# Side-chain swaps in a minibinder against a DUF4873 domain-containing protein

Our target is a DUF4873 domain-containing protein from Actinomycetes.

Target sequence: MTGFDGAAVLKLTSGAGGSGGDAETGPAGLPAESPAELPVEVSLRGAFQPLDGRYHWYGRIAASDRLPSTLSGSEVVVRTPYGEGAGRLSDVDPWGRHRISGTGRPPFEVDAPD

Starting binder: QSKFERMIERYGLGEQATWESLNILEEGKKEAKSEKEQADVLQYDLTSQIRTYEKRYKSLSIDDKEVYKLFKKIFKDFLKLRNQ

Predicted starting complex, target first:
């Protein structure tokens, strides 16, 4: 099973039209003090799914006080030491862990190194 | 086992659905202490899996009842392991 478990960086891209790479000052509605990048602990897996012909990756982000449940539905980028992947936060489990998923290039190596 | 594996390949649910379900159920095993809490974990897992995959199943013209039976079977097998 191809995937990644460990420390990663989560970048929130919701409202990205007003907040890409710049200090937020605009009417994008983003909080002035929100961190642009958040260290997180993730458990991710991925596979090519023959029924729709696409690579899918998915998993959970450990609960964090800095990642409140109100962020469900947000578009994000996940960065690991092995790559970056664009995804979306979807639901929060009873223990505060966000589900993350994406289609296309995952934030980890797909082919086994050995 | 080979019949089950072929069903999983046909529907595209095998590794992802199984892994995501077990991830939820293993976390619940650590945290849920009462029968009510355990039932809530199982209900969350089932609801989450159905919600996550509903659009994919309908686009493949797979009957909702067959999908539901597959996830119930996965939960049943997990419960047998959990109760050991």
């Amino acid at each position: 099973m191809t995937g990644f478990d460990g420390a990663a960086v989560l970048k929130l891209t919701s409202g990205a039209g007003g907040s890409g790479g710049d200090a937020e000052t605009g009417p994008a509605g983003l909080p002035a003090e929100s961190p642009a990048e958040l260290p997180v602990e993730v458990s991710l897996r991925g596979a090519f799914q023959p029924l729709d012909g696409r690579y899918h990756w998915y998993g959970r982000i450990a609960a964090s006080d800095r990642l409140p449940s109100t962020l469900s539905g947000s578009e994000v980028v996940v960065r690991t030491p092995y790559g970056e992947g664009a995804g979306r936060l979807s639901d929060v489990d009873p223990w505060g862990r966000h589900r993350i998923s994406g289609t296309g290039r995952p934030p980890f190596e797909v082919d086994a190194p050995d | 086992q080979s019949k089950f594996e072929r069903m999983i390949e046909r529907y595209g649910l095998g590794e992802q659905a199984t892994w995501e379900s077990l991830n939820i159920l293993e976390e619940g095993k650590k945290e849920a202490k009462s029968e009510k809490e355990q039932a809530d974990v199982l209900q969350y897992d089932l609801t989450s899996q159905i919600r996550t995959y509903e659009k994919r199943y309908k686009s493949l013209s797979i009957d909702d009842k067959e999908v539901y039976k597959l996830f119930k079977k996965i939960f049943k097998d997990f419960l047998k392991l959990r109760n050991q």

Every structure here is a computed model, and every binding outcome is a prediction drawn from it, not a measurement.

## Asp for Tyr11, Arg for Glu27, Asn for Arg51

With aspartate in place of Tyr11, arginine in place of Glu27 and asparagine in place of Arg51, predicted binding is greatly reduced. No reliable complex emerges. Binder Glu27 had rested against target Trp95 and formed a salt bridge with target Arg97, so charge repulsion is one plausible cause. The starting design remains our parent, the best so far and the one we build on.

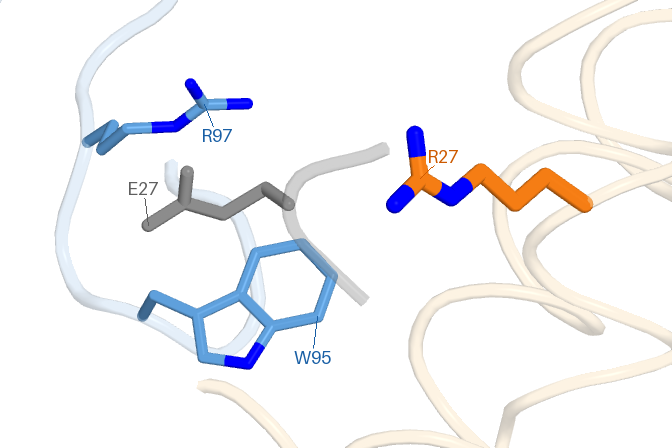
Arginine in place of Glu27, overlaid on the parent's pose near target Trp95 and Arg97, with the old side chain gray, the new orange and target residues blue. In every panel, a dashed line is a polar contact in that particular model; the text goes by what most predictions agree on, which may be fewer bonds.

## Arg for Glu31

For the binder carrying arginine in place of Glu31, predicted association is favored over the parent. Both side chains lie against target Trp95, and binder Tyr44 gains contact with target Asp91. Arginine may suit an aromatic ring and nearby acidic residues better than glutamate does. We carry this swap forward.

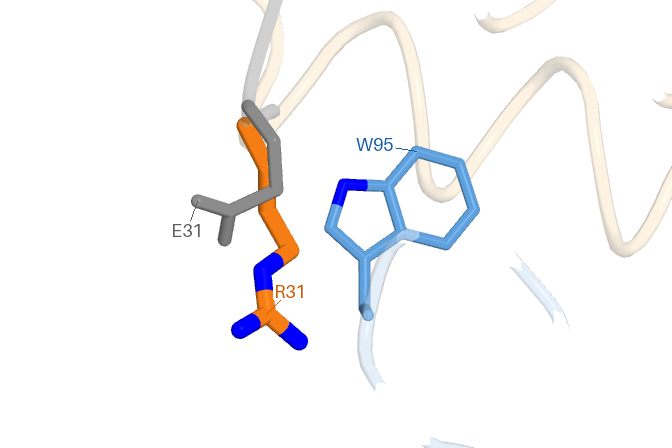
Arginine in place of Glu31, beside target Trp95.

## Trp for Gly12, Tyr for Ile24, Val for Glu27

Here is a variant with tryptophan in place of Gly12, tyrosine in place of Ile24 and valine in place of Glu27, and it is predicted to underperform the parent badly. It has no convincing placement. Valine cannot keep the salt bridge to target Arg97, and tyrosine may crowd target Trp95, which Ile24 had touched.

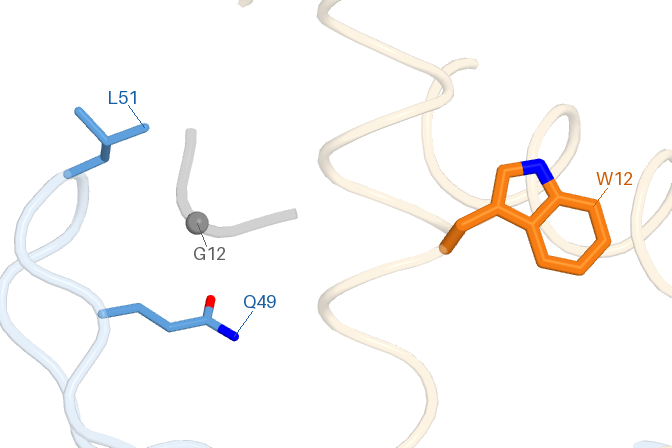
Tryptophan in place of Gly12, overlaid on the parent's pose near target Gln49 and Leu51.

## Thr for Glu15, Lys for Arg56

I'd call threonine in place of Glu15 with lysine in place of Arg56 a heavy loser for predicted binding. Thr15, in a binder loop, reaches target Met1, but lysine drops arginine's hydrogen bond to target Gln49. Binder Tyr44 also loses its hydrogen bond to target Arg60. Keeping the charge at position 56 may not be enough.

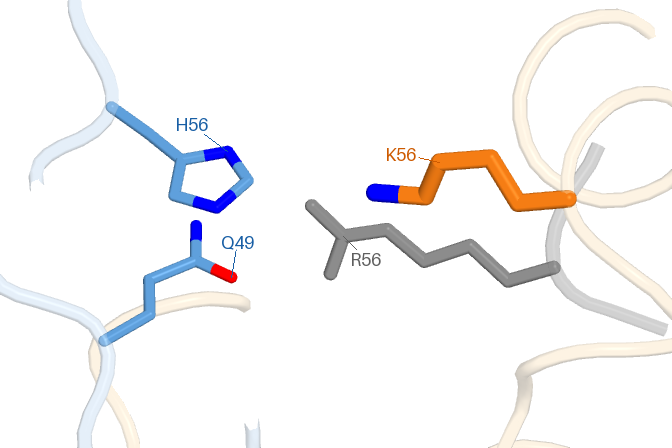
Lysine in place of Arg56, with target Gln49 and His56.

## Asp for Asn23, Lys for Thr52, Tyr for Asp63

Aspartate in place of Asn23, lysine in place of Thr52 and tyrosine in place of Asp63: predicted binding improves over the parent. On helix 2, position 23 trades a hydrogen bond to target Arg97 for a salt bridge. On helix 4, the previously idle position 63 now meets target Gln49 and Leu51.

The binder shifts, its Gln16 and Tyr44 lose hydrogen bonds, and Lys52 sits near the like charge of target Arg99. The gains presumably outweigh those costs, and all three swaps enter the parent.

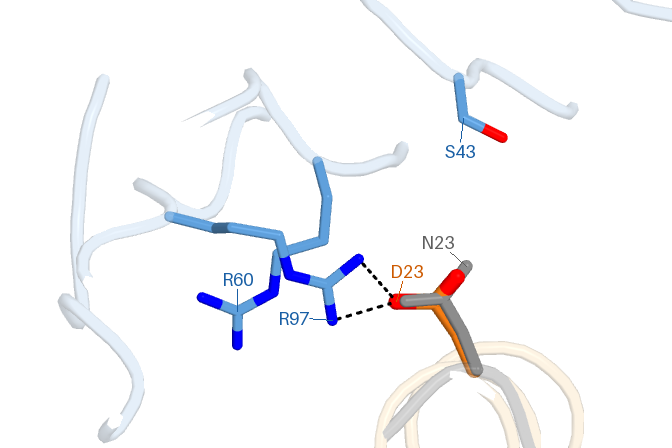
Aspartate in place of Asn23, with target Ser43, Arg60 and Arg97.

## Tyr for Ile24

Next, tyrosine in place of Ile24, alone. The predicted outcome is a large loss of affinity, with no dependable docking. Isoleucine nestles against target Asp93 and Trp95, and I infer that this spot cannot take a large ring.

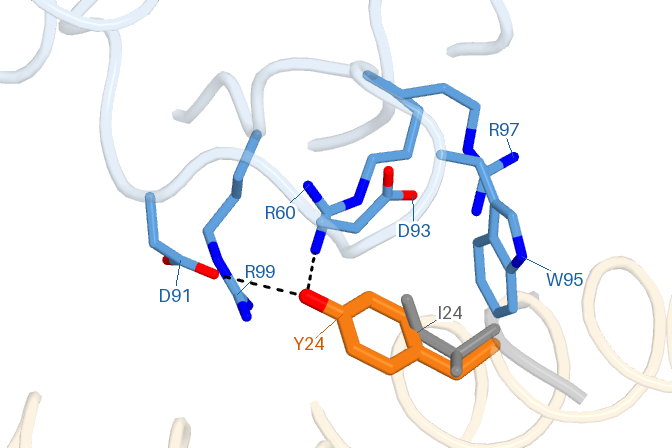
Tyrosine in place of Ile24, with target Asp93, Trp95 and their neighbors.

## Phe for Gln16, Leu for Trp19

With phenylalanine in place of Gln16 and leucine in place of Trp19, modeled binding falls sharply, and the binder's position becomes uncertain. Both original helix 2 residues touch target Tyr58, and Trp19 also covers target Arg45 and Gly59. Leucine probably cannot span that strand surface, although either swap could be responsible.

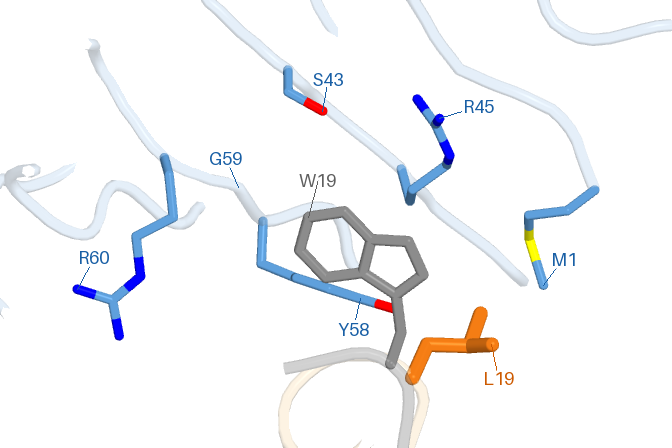
Leucine in place of Trp19, with target residues including Arg45, Tyr58 and Gly59.

## Asn for Glu15, Ser for Asp23, Glu for Lys29

For the binder carrying asparagine in place of Glu15, serine in place of Asp23 and glutamate in place of Lys29, computed association is strongly disfavored. No trustworthy complex appears. Glu15 had touched target Ala47, while Lys29 had no regular partner. My suspicion falls on serine, which lacks the charge to pair with target Arg97.

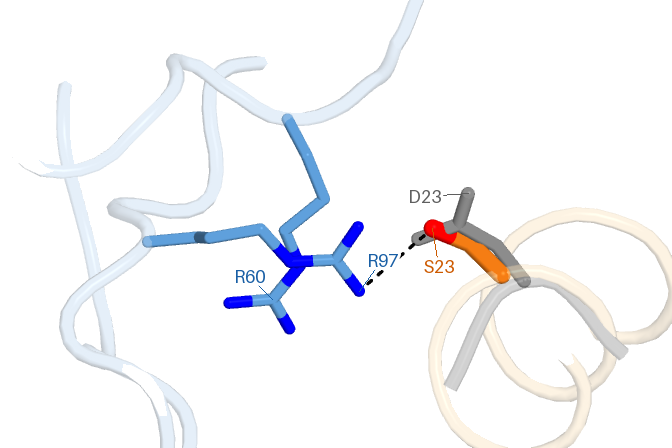
Serine in place of Asp23, with target Arg60 and Arg97.

## Asp for Glu20, Ile for Glu27, Ala for Arg31

This variant carries aspartate in place of Glu20, isoleucine in place of Glu27 and alanine in place of Arg31, and is expected to bind far less well than the parent. The binder shifts, though Asp20 still pairs with target Arg99 and Ala31 still touches target Trp95. Ile27 stays against target Arg97 but gives up the salt bridge and the Trp95 contact, which may explain part of the drop.

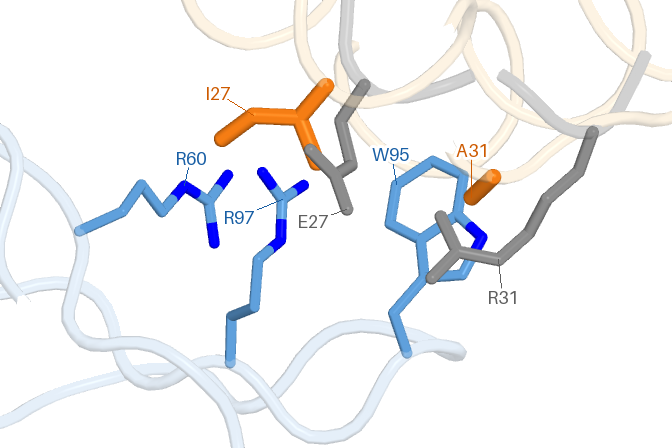
Isoleucine in place of Glu27 and alanine in place of Arg31, with target Arg60, Trp95 and Arg97.

## Tyr for Asp23, Glu for Ile24

I'd judge tyrosine in place of Asp23 with glutamate in place of Ile24 a major setback for predicted binding. The binder finds no clear seat. These swaps remove an acid from beside target Arg97 and introduce one beside target Asp93, and both could hurt.

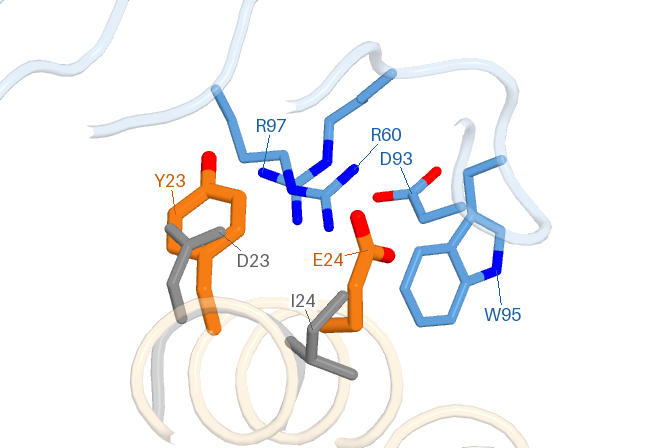
Tyrosine in place of Asp23 and glutamate in place of Ile24, overlaid on the parent's pose near target Asp93, Trp95 and Arg97.

## Glu for Ile24

Glutamate in place of Ile24, by itself: predicted binding deteriorates severely, again without a credible complex. So this swap is damaging even with Asp23 intact. It likely replaces hydrophobic contact with target Trp95 by repulsion from target Asp93.

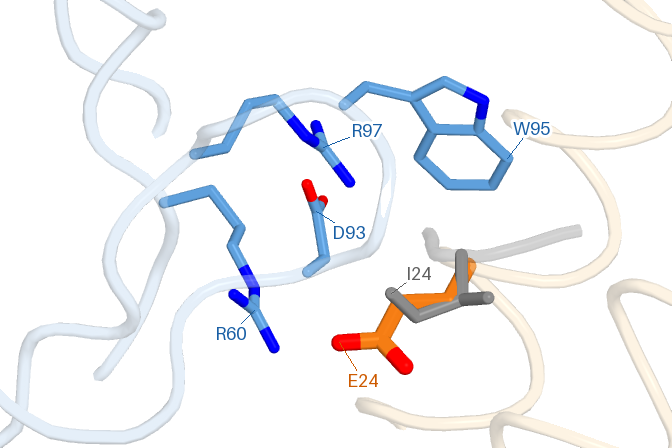
Glutamate in place of Ile24, overlaid on the parent's pose near target Asp93 and Trp95.

## Trp for Glu15, Arg for Ile24, Trp for Gly28

Now take tryptophan in place of Glu15, arginine in place of Ile24 and tryptophan in place of Gly28. The prediction is a steep loss of affinity, with no settled arrangement. Arginine might seem a partner for target Asp93, but added bulk at positions 24 and 28 may overcrowd target Trp95, which Gly28 only grazed.

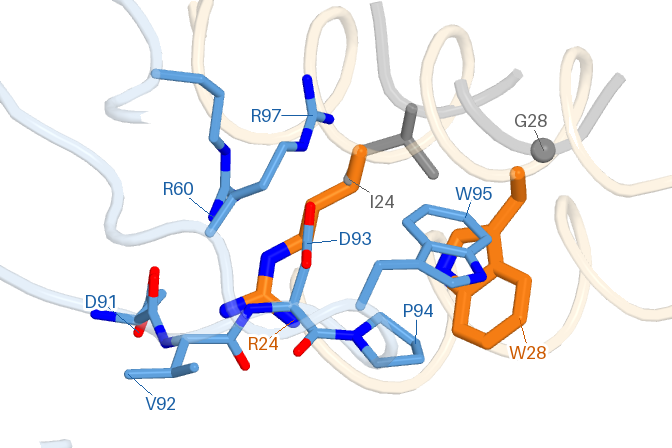
Arginine in place of Ile24 and tryptophan in place of Gly28, overlaid on the parent's pose near target Asp93, Pro94 and Trp95.

## Tyr for Glu15, Trp for Lys52

With tyrosine in place of Glu15 and tryptophan in place of Lys52, predicted binding is greatly enhanced. The rings' own contacts hardly explain it: position 15 leaves target Ala47 to brush Gln49 and Tyr58, and Trp52 just reaches target Asp91.

Removing lysine's charge from beside target Arg99 may help. So may the changes along binder helix 3, where Asp45 gains a salt bridge to target Arg60 and Val41 meets target Pro94. Both swaps pass into the new parent.

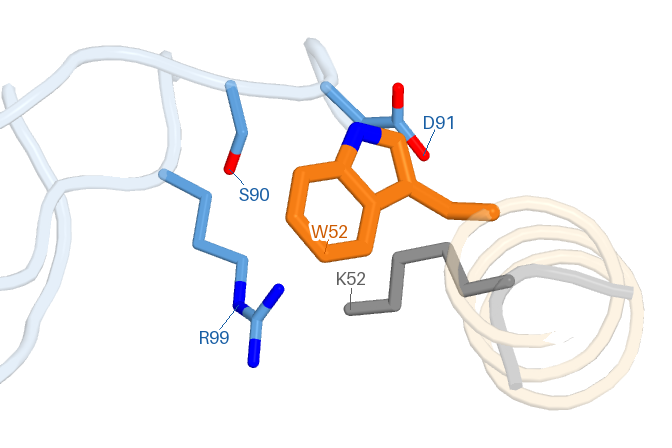
Tryptophan in place of Lys52, with target Ser90, Asp91 and Arg99.

## Phe for Asp45, Lys for Trp52, Glu for Ile62

For the binder carrying phenylalanine in place of Asp45, lysine in place of Trp52 and glutamate in place of Ile62, modeled association is far less favorable than the parent's. It cannot be placed reliably. All three are suspects: we remove the partner of target Arg60, restore a positive charge near target Arg99, and offer an acid to hydrophobic target Leu51.

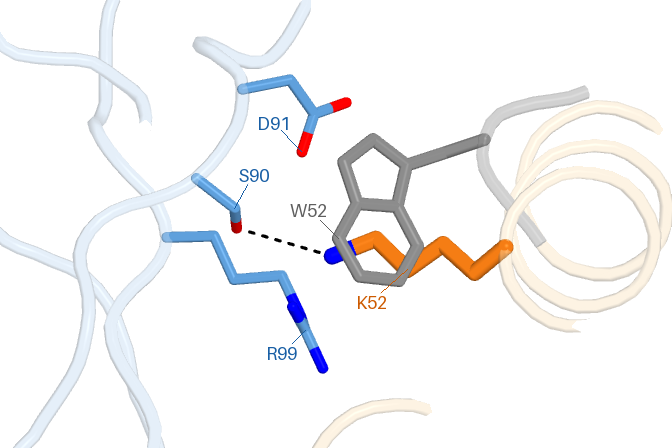
Lysine in place of Trp52, with target Ser90, Asp91 and Arg99.

## Thr for Tyr15, Trp for Gln16, Gln for Tyr63

Here we have threonine in place of Tyr15, tryptophan in place of Gln16 and glutamine in place of Tyr63, a variant that trails the parent widely in predicted binding. Its docking is unresolved. It lacks the ring that lay against target Gln49 and His56, and tryptophan may be too bulky beside target Tyr58.

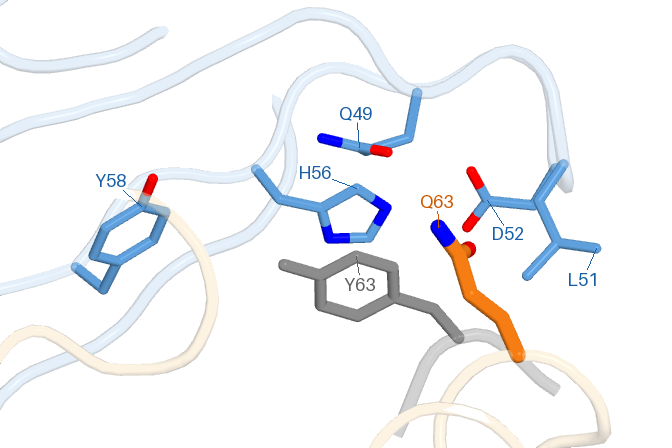
Glutamine in place of Tyr63, overlaid on the parent's pose near target Gln49, Leu51 and His56.

## Val for Ile24, Ile for Tyr44

I'd call valine in place of Ile24 with isoleucine in place of Tyr44 roughly neutral for predicted binding. Position 24 exchanges contact with target Asp93 for a backbone hydrogen bond to target Trp95. Ile44 leans on target Pro94 as tyrosine did. Compact hydrophobic residues seem acceptable at both positions, but we keep the parent.

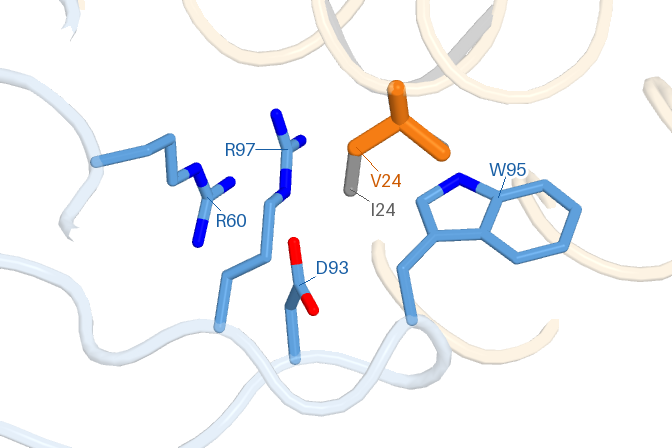
Valine in place of Ile24, with target Arg60, Asp93, Trp95 and Arg97.

## Phe for Arg31, Arg for Tyr63

Phenylalanine in place of Arg31 and arginine in place of Tyr63: computed binding worsens drastically. The binder docks differently. Position 31 leaves target Trp95 for target Gln49, Leu51, Asp52 and His56, around where Tyr63 used to sit, while Arg63 has no stable partner. Perhaps that patch attracts whichever aromatic ring is available.

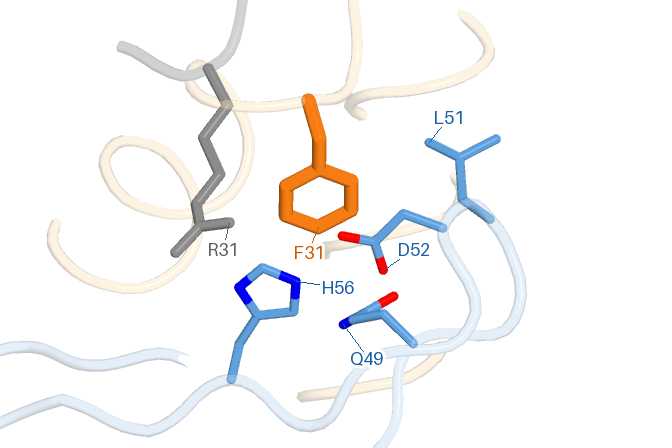
Phenylalanine in place of Arg31, with the parent overlaid on the variant's pose near target Gln49, Leu51, Asp52 and His56.

## Asp for Glu20, Asp for Val67

Consider aspartate in place of Glu20 and aspartate in place of Val67. The predicted outcome is a loss of affinity. Position 20 moves its salt bridge from target Arg99 to target Arg60, and Asp67 pairs with Arg99, which valine only skimmed. These contacts look reasonable and do not explain the decline.

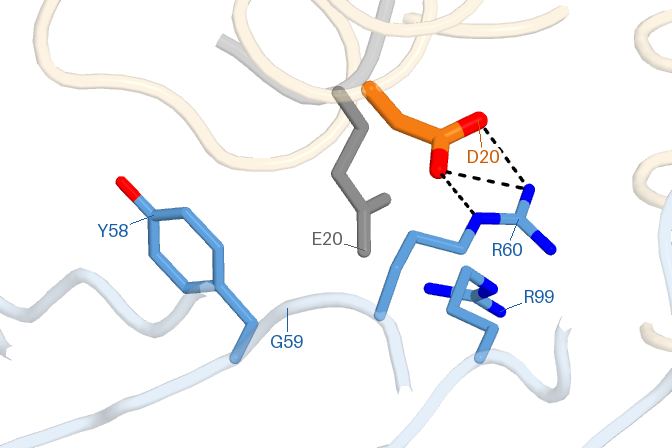
Aspartate in place of Glu20, with target Tyr58, Gly59, Arg60 and Arg99.

## Trp for Gln16

With tryptophan in place of Gln16 alone, predicted binding is much weaker. Glutamine touched target Tyr58, and tryptophan extends that contact to target Gly59, Arg60 and Arg99. But binder Glu20 and Asp45 lose their salt bridges to those arginines. The ring appears to gain surface at the expense of more valuable charge pairs.

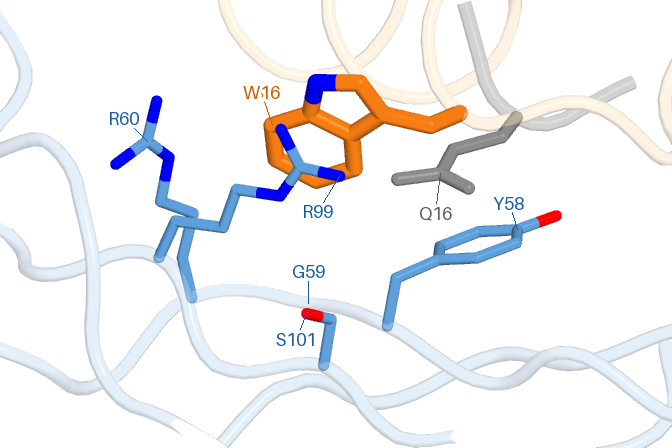
Tryptophan in place of Gln16, with target Tyr58, Gly59, Arg60, Arg99 and Ser101.

## The swaps we carry forward

The best design overall has tyrosine in place of Glu15, aspartate in place of Asn23, arginine in place of Glu31, tryptophan in place of Thr52 and tyrosine in place of Asp63. It is predicted to bind far better than the start, through a confidently modeled interface.

Final binder: QSKFERMIERYGLGYQATWESLDILEEGKKRAKSEKEQADVLQYDLTSQIRWYEKRYKSLSIYDKEVYKLFKKIFKDFLKLRNQ

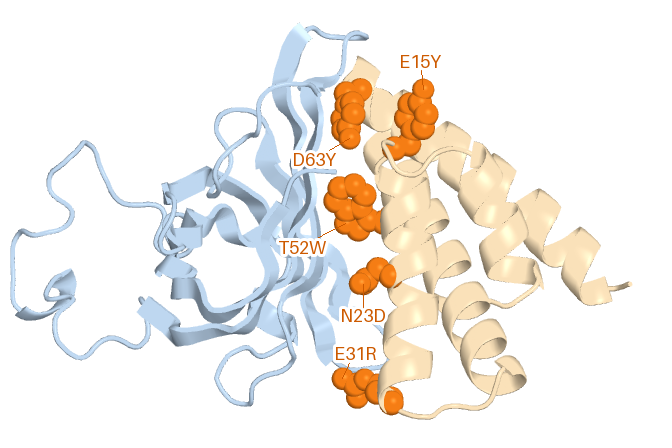
The final complex, with the target pale blue, the binder pale orange and side chains that differ from the start as orange spheres.

## What this target wants

The predictions favor acids facing the target's arginines: binder Glu20 for Arg99, Asp23 and Glu27 for Arg97, and Asp45 for Arg60. The binder's own Gln49 and Tyr53 add hydrogen bonds to target Arg99.

Around those pairs, they favor close packing. Binder Trp19 lays a broad ring across the target strands, with the slimmer Gln16 beside target Tyr58. The target's Asp93 to Trp95 stretch takes a compact hydrophobic residue at binder position 24, arginine at 31, and nonpolar surface at 41 and 44. On helix 4, Ile62 and Glu66 meet target Leu51, and Tyr63 covers target Gln49 and His56. Aromatics at binder positions 15 and 52 are favored together, though their separate contributions are unknown.

The clearest things to avoid, each tried alone, are tyrosine or glutamate at 24 and tryptophan at 16. Combined swaps also caution against removing the paired acids or the rings at 19 and 63. Extra contact does not appear to help predicted binding when it costs the salt bridges.